The target was a protein of the 2'-5' RNA ligase family. Its site spanned a helical face, a neighbouring strand and the loop after that strand.

Target sequence: MYLVHTHLELPSGEELPQNIRALVRSAIVSRDLVEHVAVHPTPPSHLTLGFYLLTESLDEAEERAVRVCHRLLCDVPQLATARLTGAGVPLMPLAFAPHRVD

Starting nanobody (VHH) sequence: QWQLVESGGGLVQAGGSLRLSCTASGFTFSKYFMGWYRQTAGNEREWVALIFTSGDAIYADSVKGRFTISRDNAKNTVYLQMNSLKPEDTAVYYCTAFKPYSHGRPPDSYWGQGTPVTVSS

Backbone model:
């Protein structure tokens, strides 16, 4: 299982809604193939989503995380103006973090 | 020094077509997700399309079925074919290159200068 973070930033002057965790969790659908999503807001405008993914490779996990993240931009109106500023495997204990896939 | 150079923007009548190009240099193009964002008057910016290194593509709902993103790794170029254009597609279109990061390194994310597109009614 891989953990992939995506980082979203709202435009200057826009703020995350207080219920952003519920909005994101309710927007995840079974076809996303996401085992779990961790929602980490850093108010006022930054959001980190941690996607837990069962994939055969790190490259596949990164692709799926970015794909699901962009679907959320379409399906969650409060995120429609957000920008994806980064994605990747966070620094984690070795039990969770995959090694680099060559 | 990395570079992204967009071209192909201009003025077009509603219902018309345009093809945007973005040529990359200074990084390993085939390892980057490539994409397009657009910014409308009033300081709104939105994601339009993304093409993965696998060649799979995803689109914003507002452009599905009308826009097609493609890449040519031999030419270090990403394209956006825009068909059935509407006045609502009027924006500055930005090419983006994105590579996931690991181990706390800053993400490699690059942006072009933008190419303006105007769709008249």
């Amino acid at each position: 299982m891989y953990l992939v973070h995506t980082h979203l930033e709202l435009p200057s002057g826009e703020e995350l809604p207080q219920n952003i965790r519920a909005l994101v969790r309710s927007a995840i659908v079974s076809r996303d193939l996401v085992e779990h999503v961790a929602v980490h807001p850093t108010p006022p405008s930054h959001l980190t989503l941690g996607f837990y993914l069962l994939t055969e490779s790190l490259d596949e996990a990164e692709e799926r995380a970015v794909r699901v993240c962009h679907r959320l931009l379409c399906d969650v109106p409060q995120l429609a103006t957000a920008r994806l500023t980064g994605a990747g495997v966070p620094l984690m204990p070795l039990a969770f973090a995959p090694h680099r896939v060559d | 020094q990395w570079q992204l150079v967009e071209s192909g923007g201009g003025l077009v009548q509603a219902g018309g077509s345009l093809r945007l190009s973005c040529t990359a240099s200074g990084f390993t193009f085939s390892k980057y997700f490539m994409g397009w964002y657009r910014q409308t008057a009033g300081n709104e910016r939105e994601w339009v399309a993304l093409i993965f290194t696998s060649g799979d593509a995803i689109y914003a709902d507002s452009v599905k079925g009308r826009f097609t993103i493609s890449r040519d790794n031999a030419k270090n170029t990403v394209y956006l074919q825009m068909n059935s254009l509407k006045p609502e597609d009027t924006a500055v279109y930005y090419c983006t290159a994105f590579k996931p990061y690991s181990h706390g390194r800053p993400p490699d994310s690059y942006w072009g200068q933008g190419t303006p597109v105007t769709v008249s009614s």

Numbering ran sequentially along each chain, without an antibody scheme. The binder's CDR1 and CDR2 met the target helix around E63 to H70, while CDR3 followed the target's strand and loop from L84 to V89. All structures were computed, and every statement about binding is a prediction from a modelled interface, not a measurement. Each trial was compared with the incumbent, the best design so far.

## Trial 1: H103Y

H103 in the binder's CDR3 only grazed target V89 and L91. Swapping it for tyrosine left predicted affinity about the same, and the incumbent stayed. The larger ring brushed those residues and P90, probably too lightly to matter.

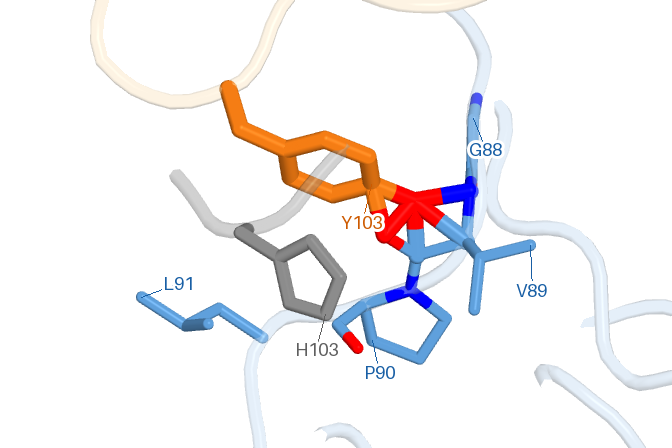
H103Y near target G88 to L91, with the old binder laid onto the new pose, the old side chain gray, the new one orange and target residues blue. In every panel, a dashed line is a polar contact in that particular model; the text goes by what most predictions agree on, which may be fewer bonds.

## Trial 2: F98R

F98 in CDR3 rested against target L84, G86 and A87. Arginine there was predicted to weaken binding greatly and was dropped. No reliable pose emerged, plausibly because this uncharged patch suited a hydrophobic ring better than a buried charge.

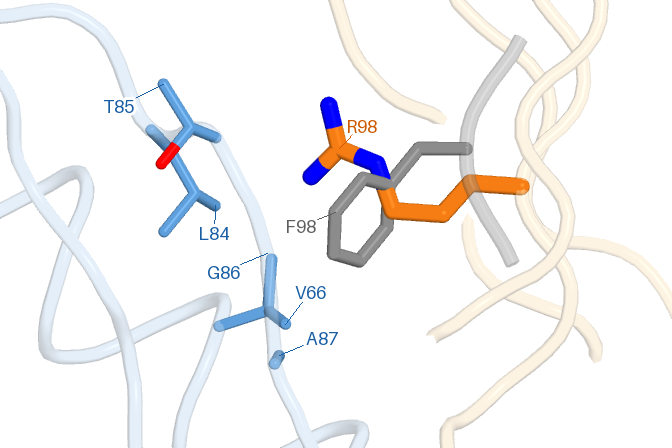
F98R with target V66 and L84 to A87.

## Trial 3: Y101G+S109Y

In CDR3, Y101 hydrogen-bonded to target H7, lay against H7, G86 and A87, and paired its backbone with A87 and V89. Binder S109 had no steady contact. Predicted affinity was far higher with both swaps, and this design became the incumbent.

G101 kept the backbone bonds, which needed no side chain, while Y109 contacted target T85 and hydrogen-bonded to the L84 backbone. Binder F33, Y37 and P100 gained contacts with target E63, R83 and A87, respectively. The binder may have seated more closely, but neither swap could be credited alone.

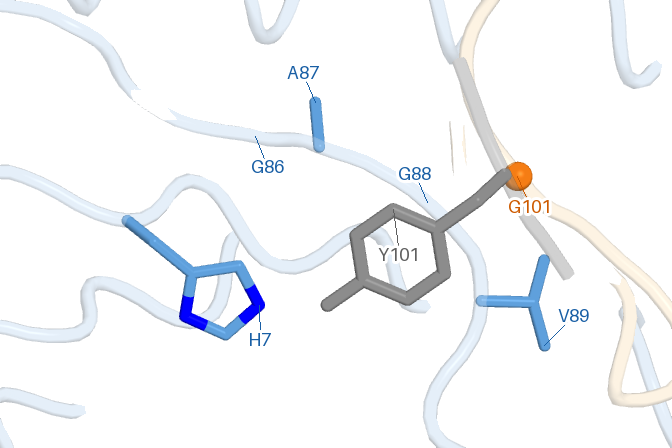
Y101G with target H7 and G86 to V89.

## Trial 4: G104W

G104 in CDR3 skimmed target L91. Tryptophan made no appreciable difference to predicted binding and was not kept. It reached target M92, F96, A97 and P98, and binder H103 gained loop contacts, while binder P100 lost target A87. The added contacts did not explain the flat result.

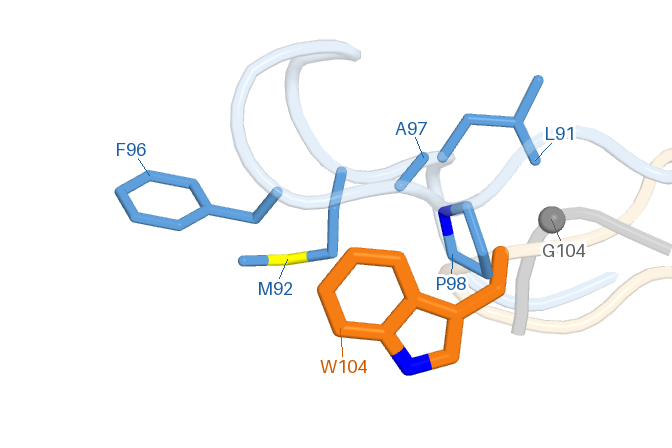
G104W with target L91, M92 and F96 to P98.

## Trial 5: F52R+G101I

F52 in CDR2 covered target E63, V66 and R67, and binder G101 bonded to the backbone of target A87 and V89. The pair gave far lower predicted affinity and was discarded. There was no dependable pose. Arginine near target R67 may have been repelled, though the two effects were not separated.

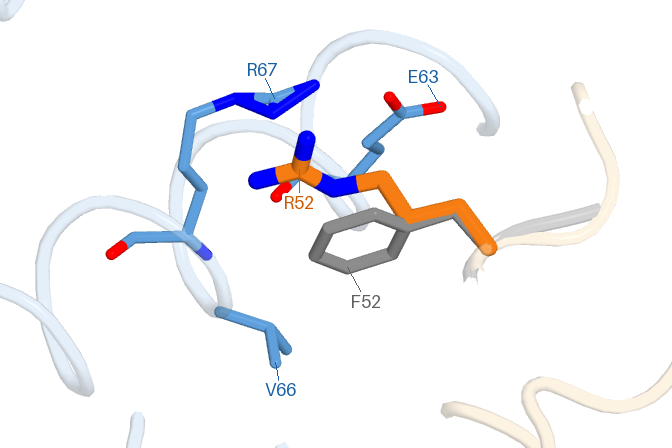
F52R with target E63, V66 and R67, the variant laid onto the earlier design's pose.

## Trial 6: F33L

F33 in CDR1 sat against target E62, E63 and V66. Leucine was predicted to weaken binding sharply, so F33 stayed. L33 lost E62, and the hydrogen bond to target E63 passed from binder S54 to T53. The branched side chain probably covered the helix less well than a flat ring.

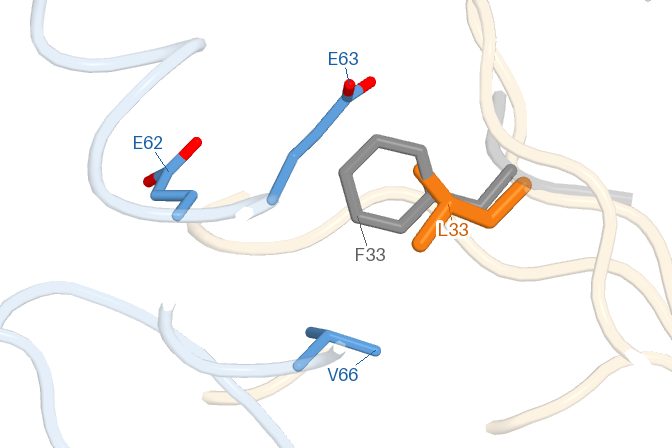
F33L with target E62, E63 and V66.

## Trial 7: S102V

S102 in CDR3 lightly touched target L58 and V89. With valine, predicted affinity was lower, and the incumbent held. V102 grazed only V89, although binder H103 gained contacts with target V89 and L91. A branched nonpolar group may have suited the acidic surroundings poorly.

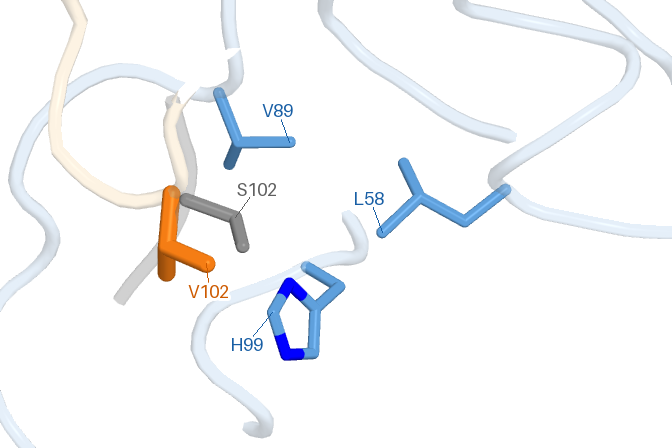
S102V with target L58, V89 and H99.

## Trial 8: F33W

Binder F33, lying on target E62, E63 and V66, became tryptophan. Predicted affinity fell steeply, and the swap was dropped. The binder could not be placed with confidence, suggesting that the double ring was too bulky here.

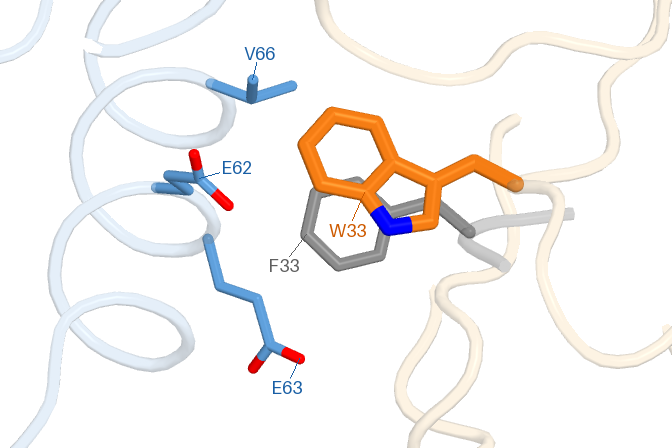
F33W with target E62, E63 and V66.

## Trial 9: P107S

P107 in CDR3 made only glancing contact with target G86 and A87. Serine was predicted to strengthen binding and joined the incumbent. S107 hydrogen-bonded to the A87 backbone, a likely source of the gain, since proline has neither a hydroxyl nor a backbone NH.

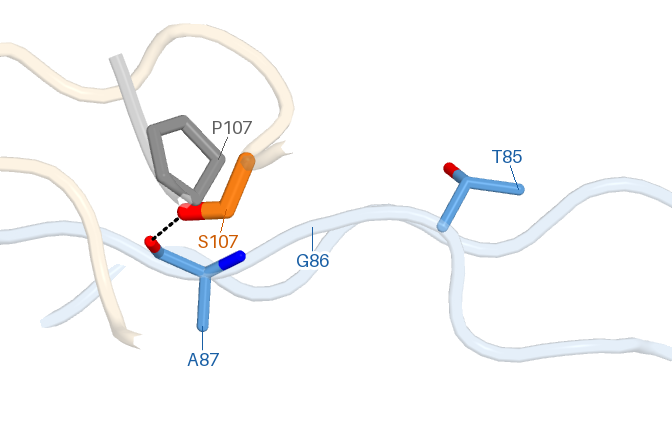
P107S with target T85, G86 and A87.

## Trial 10: F98Q+S107E

Binder F98 covered target L84, G86 and A87, and binder S107 bonded to the A87 backbone. Together the swaps were predicted to weaken binding greatly, and neither was kept. Q98 only brushed the patch, and E107 had no steady contact. Lost packing and the lost hydrogen bond could both have contributed.

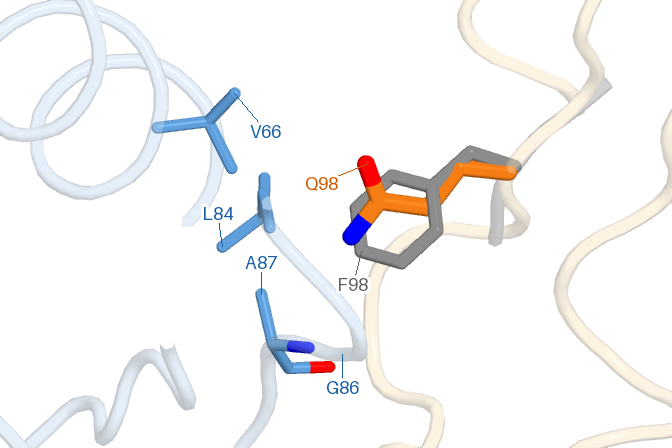
F98Q with target V66, L84, G86 and A87.

## Trial 11: F52Y

Binder F52 lay across target E63, V66 and R67. Predicted affinity was far lower with tyrosine, so phenylalanine remained. No trustworthy pose showed why, but the site may have lacked room or a partner for the added hydroxyl.

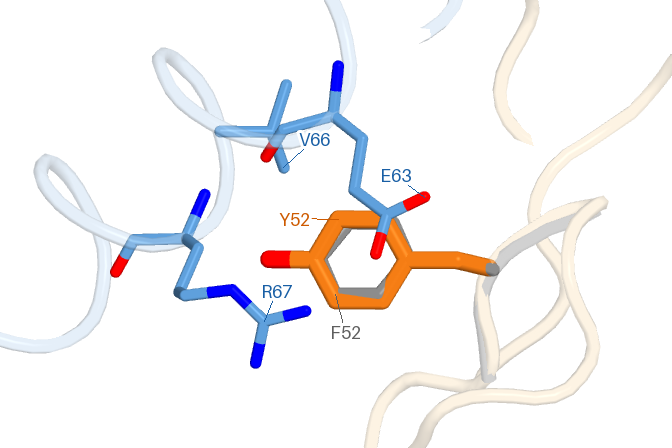
F52Y with target E63, V66 and R67, the variant laid onto the earlier design's pose.

## Trial 12: F33Y+H103E

In this incumbent, F33 contacted target E63 and V66, while binder H103 grazed target V89 and L91. The combination was predicted to weaken binding severely and was set aside. Y33 kept both contacts and hydrogen-bonded to the E63 backbone. E103 paired backbones with V89 and leaned on target P90. These contacts did not account for the loss.

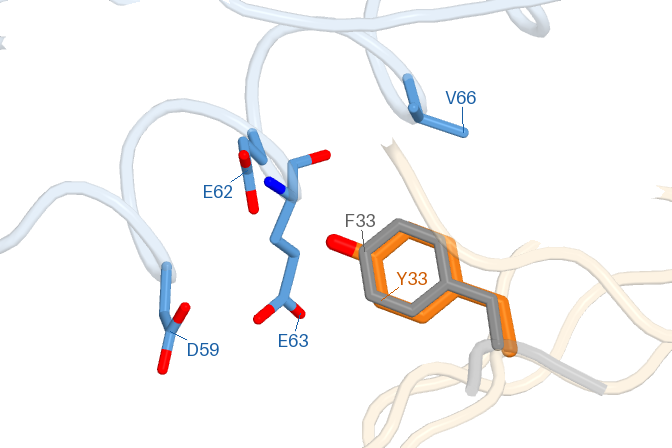
F33Y with target D59, E62, E63 and V66.

## Trial 13: F33Y

Binder F33, against target E63 and V66, was swapped for tyrosine alone. Predicted affinity was essentially unchanged, and the incumbent stood. Y33 kept V66 and traded packing on E63 for a bond to its backbone. This implicated H103E in trial 12, at least alongside Y33, perhaps through added negative charge near an acidic site.

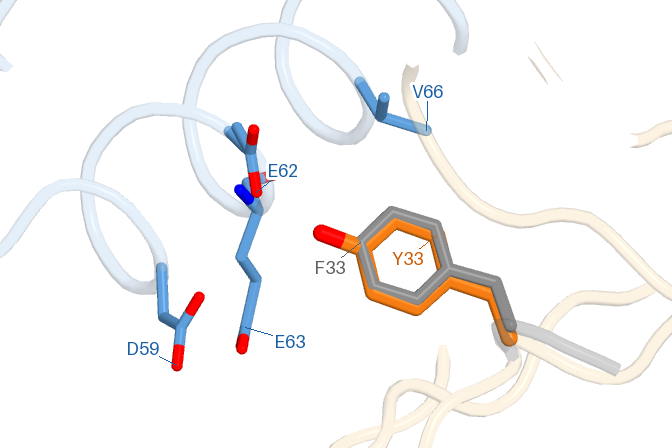
F33Y alone, with target D59, E62, E63 and V66.

## Trial 14: F52N+P100S

Binder F52 covered target E63, V66 and R67, and P100 in CDR3 touched target E62 and A87. The double swap had far lower predicted affinity and was rejected. No reliable pose was found. Losing the ring, loosening CDR3 or both may have been responsible.

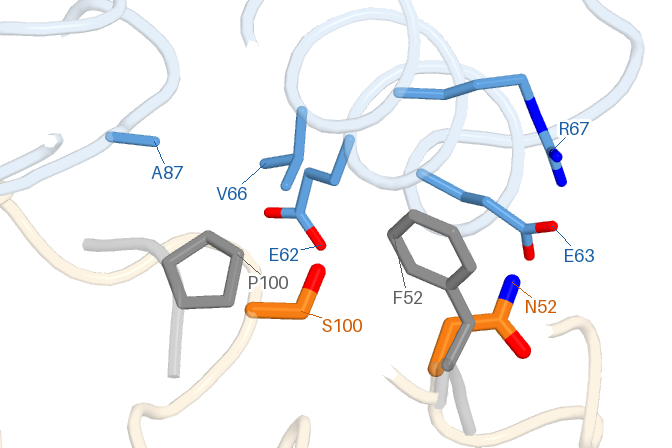
F52N+P100S with target E62, E63, V66, R67 and A87, the variant laid onto the earlier design's pose.

## Trial 15: G101M

Binder G101 formed backbone hydrogen bonds with target A87 and V89. Methionine left predicted binding about level, so glycine stayed. M101 retained the A87 bond only, suggesting that this position worked mainly through its backbone and could accommodate a flexible side chain.

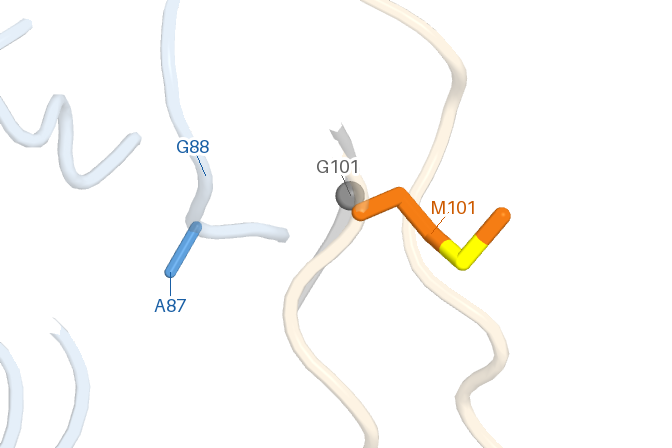
G101M with target A87 and G88.

## Trial 16: S102R

Binder S102 now brushed only target V89. Predicted affinity was higher with arginine, which entered the incumbent. R102 lay against target L58 and formed salt bridges with D59 and E62. Its length and positive charge likely engaged an acidic patch beyond serine's reach.

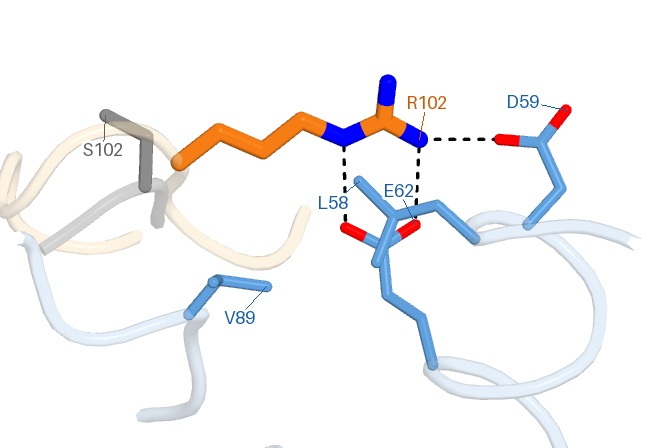
S102R with target L58, D59, E62 and V89.

## Trial 17: Y109V

Binder Y109 rested on target T85. Valine was predicted to weaken binding and was not adopted. V109 touched target L84 and T85, and framework Y37 and W47 gained contacts, but binder F98 exchanged target G86 and A87 for V66. That shift may have outweighed the gains.

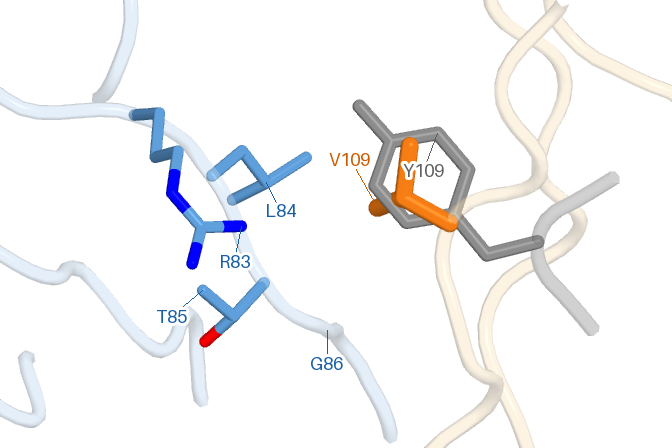
Y109V with target R83 to G86.

## Trial 18: H103N

Binder H103 skimmed target V89 and L91. Asparagine hardly moved predicted affinity, and histidine stayed. N103 grazed the same residues plus target H99, consistent with a peripheral position that tolerated neutral replacements.

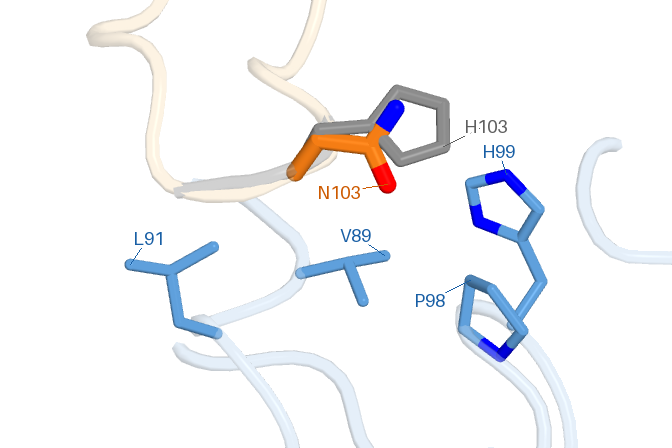
H103N with target V89, L91, P98 and H99.

## The resulting design

The best design came from trial 16 and carried Y101G+S102R+P107S+S109Y. Its predicted affinity was far higher than the start's, and its interface was modelled with confidence.

Final sequence: QWQLVESGGGLVQAGGSLRLSCTASGFTFSKYFMGWYRQTAGNEREWVALIFTSGDAIYADSVKGRFTISRDNAKNTVYLQMNSLKPEDTAVYYCTAFKPGRHGRPSDYYWGQGTPVTVSS

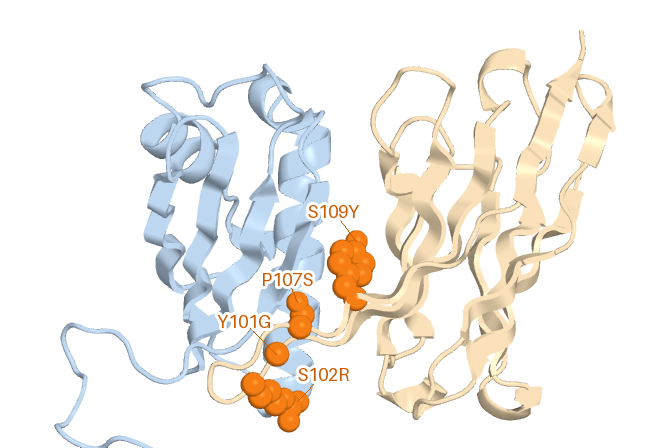
The final complex, with the target pale blue, the binder pale orange and side chains that differ from the start as orange spheres.

The predictions favored a core of binder phenylalanines: F33 and F52 on the target helix around V66, and F98 on the strand. Position 33 accepted tyrosine but not leucine or tryptophan, position 52 did not accept even tyrosine, and both designs lacking F98 fared much worse. Binder W47, S54, D56 and I58 also met the helix but were never varied.

In CDR3, they favored a long positive side chain at 102 for target D59 and E62, a small hydrogen-bonding residue at 107 for the A87 backbone, and tyrosine over valine at 109 beside T85. Glycine or methionine at 101 served for backbone pairing, and extra bulk at 103 or 104 brought no predicted benefit. They argued against disturbing the aromatic core, against valine at 102 and, less certainly, against a negative charge at 103.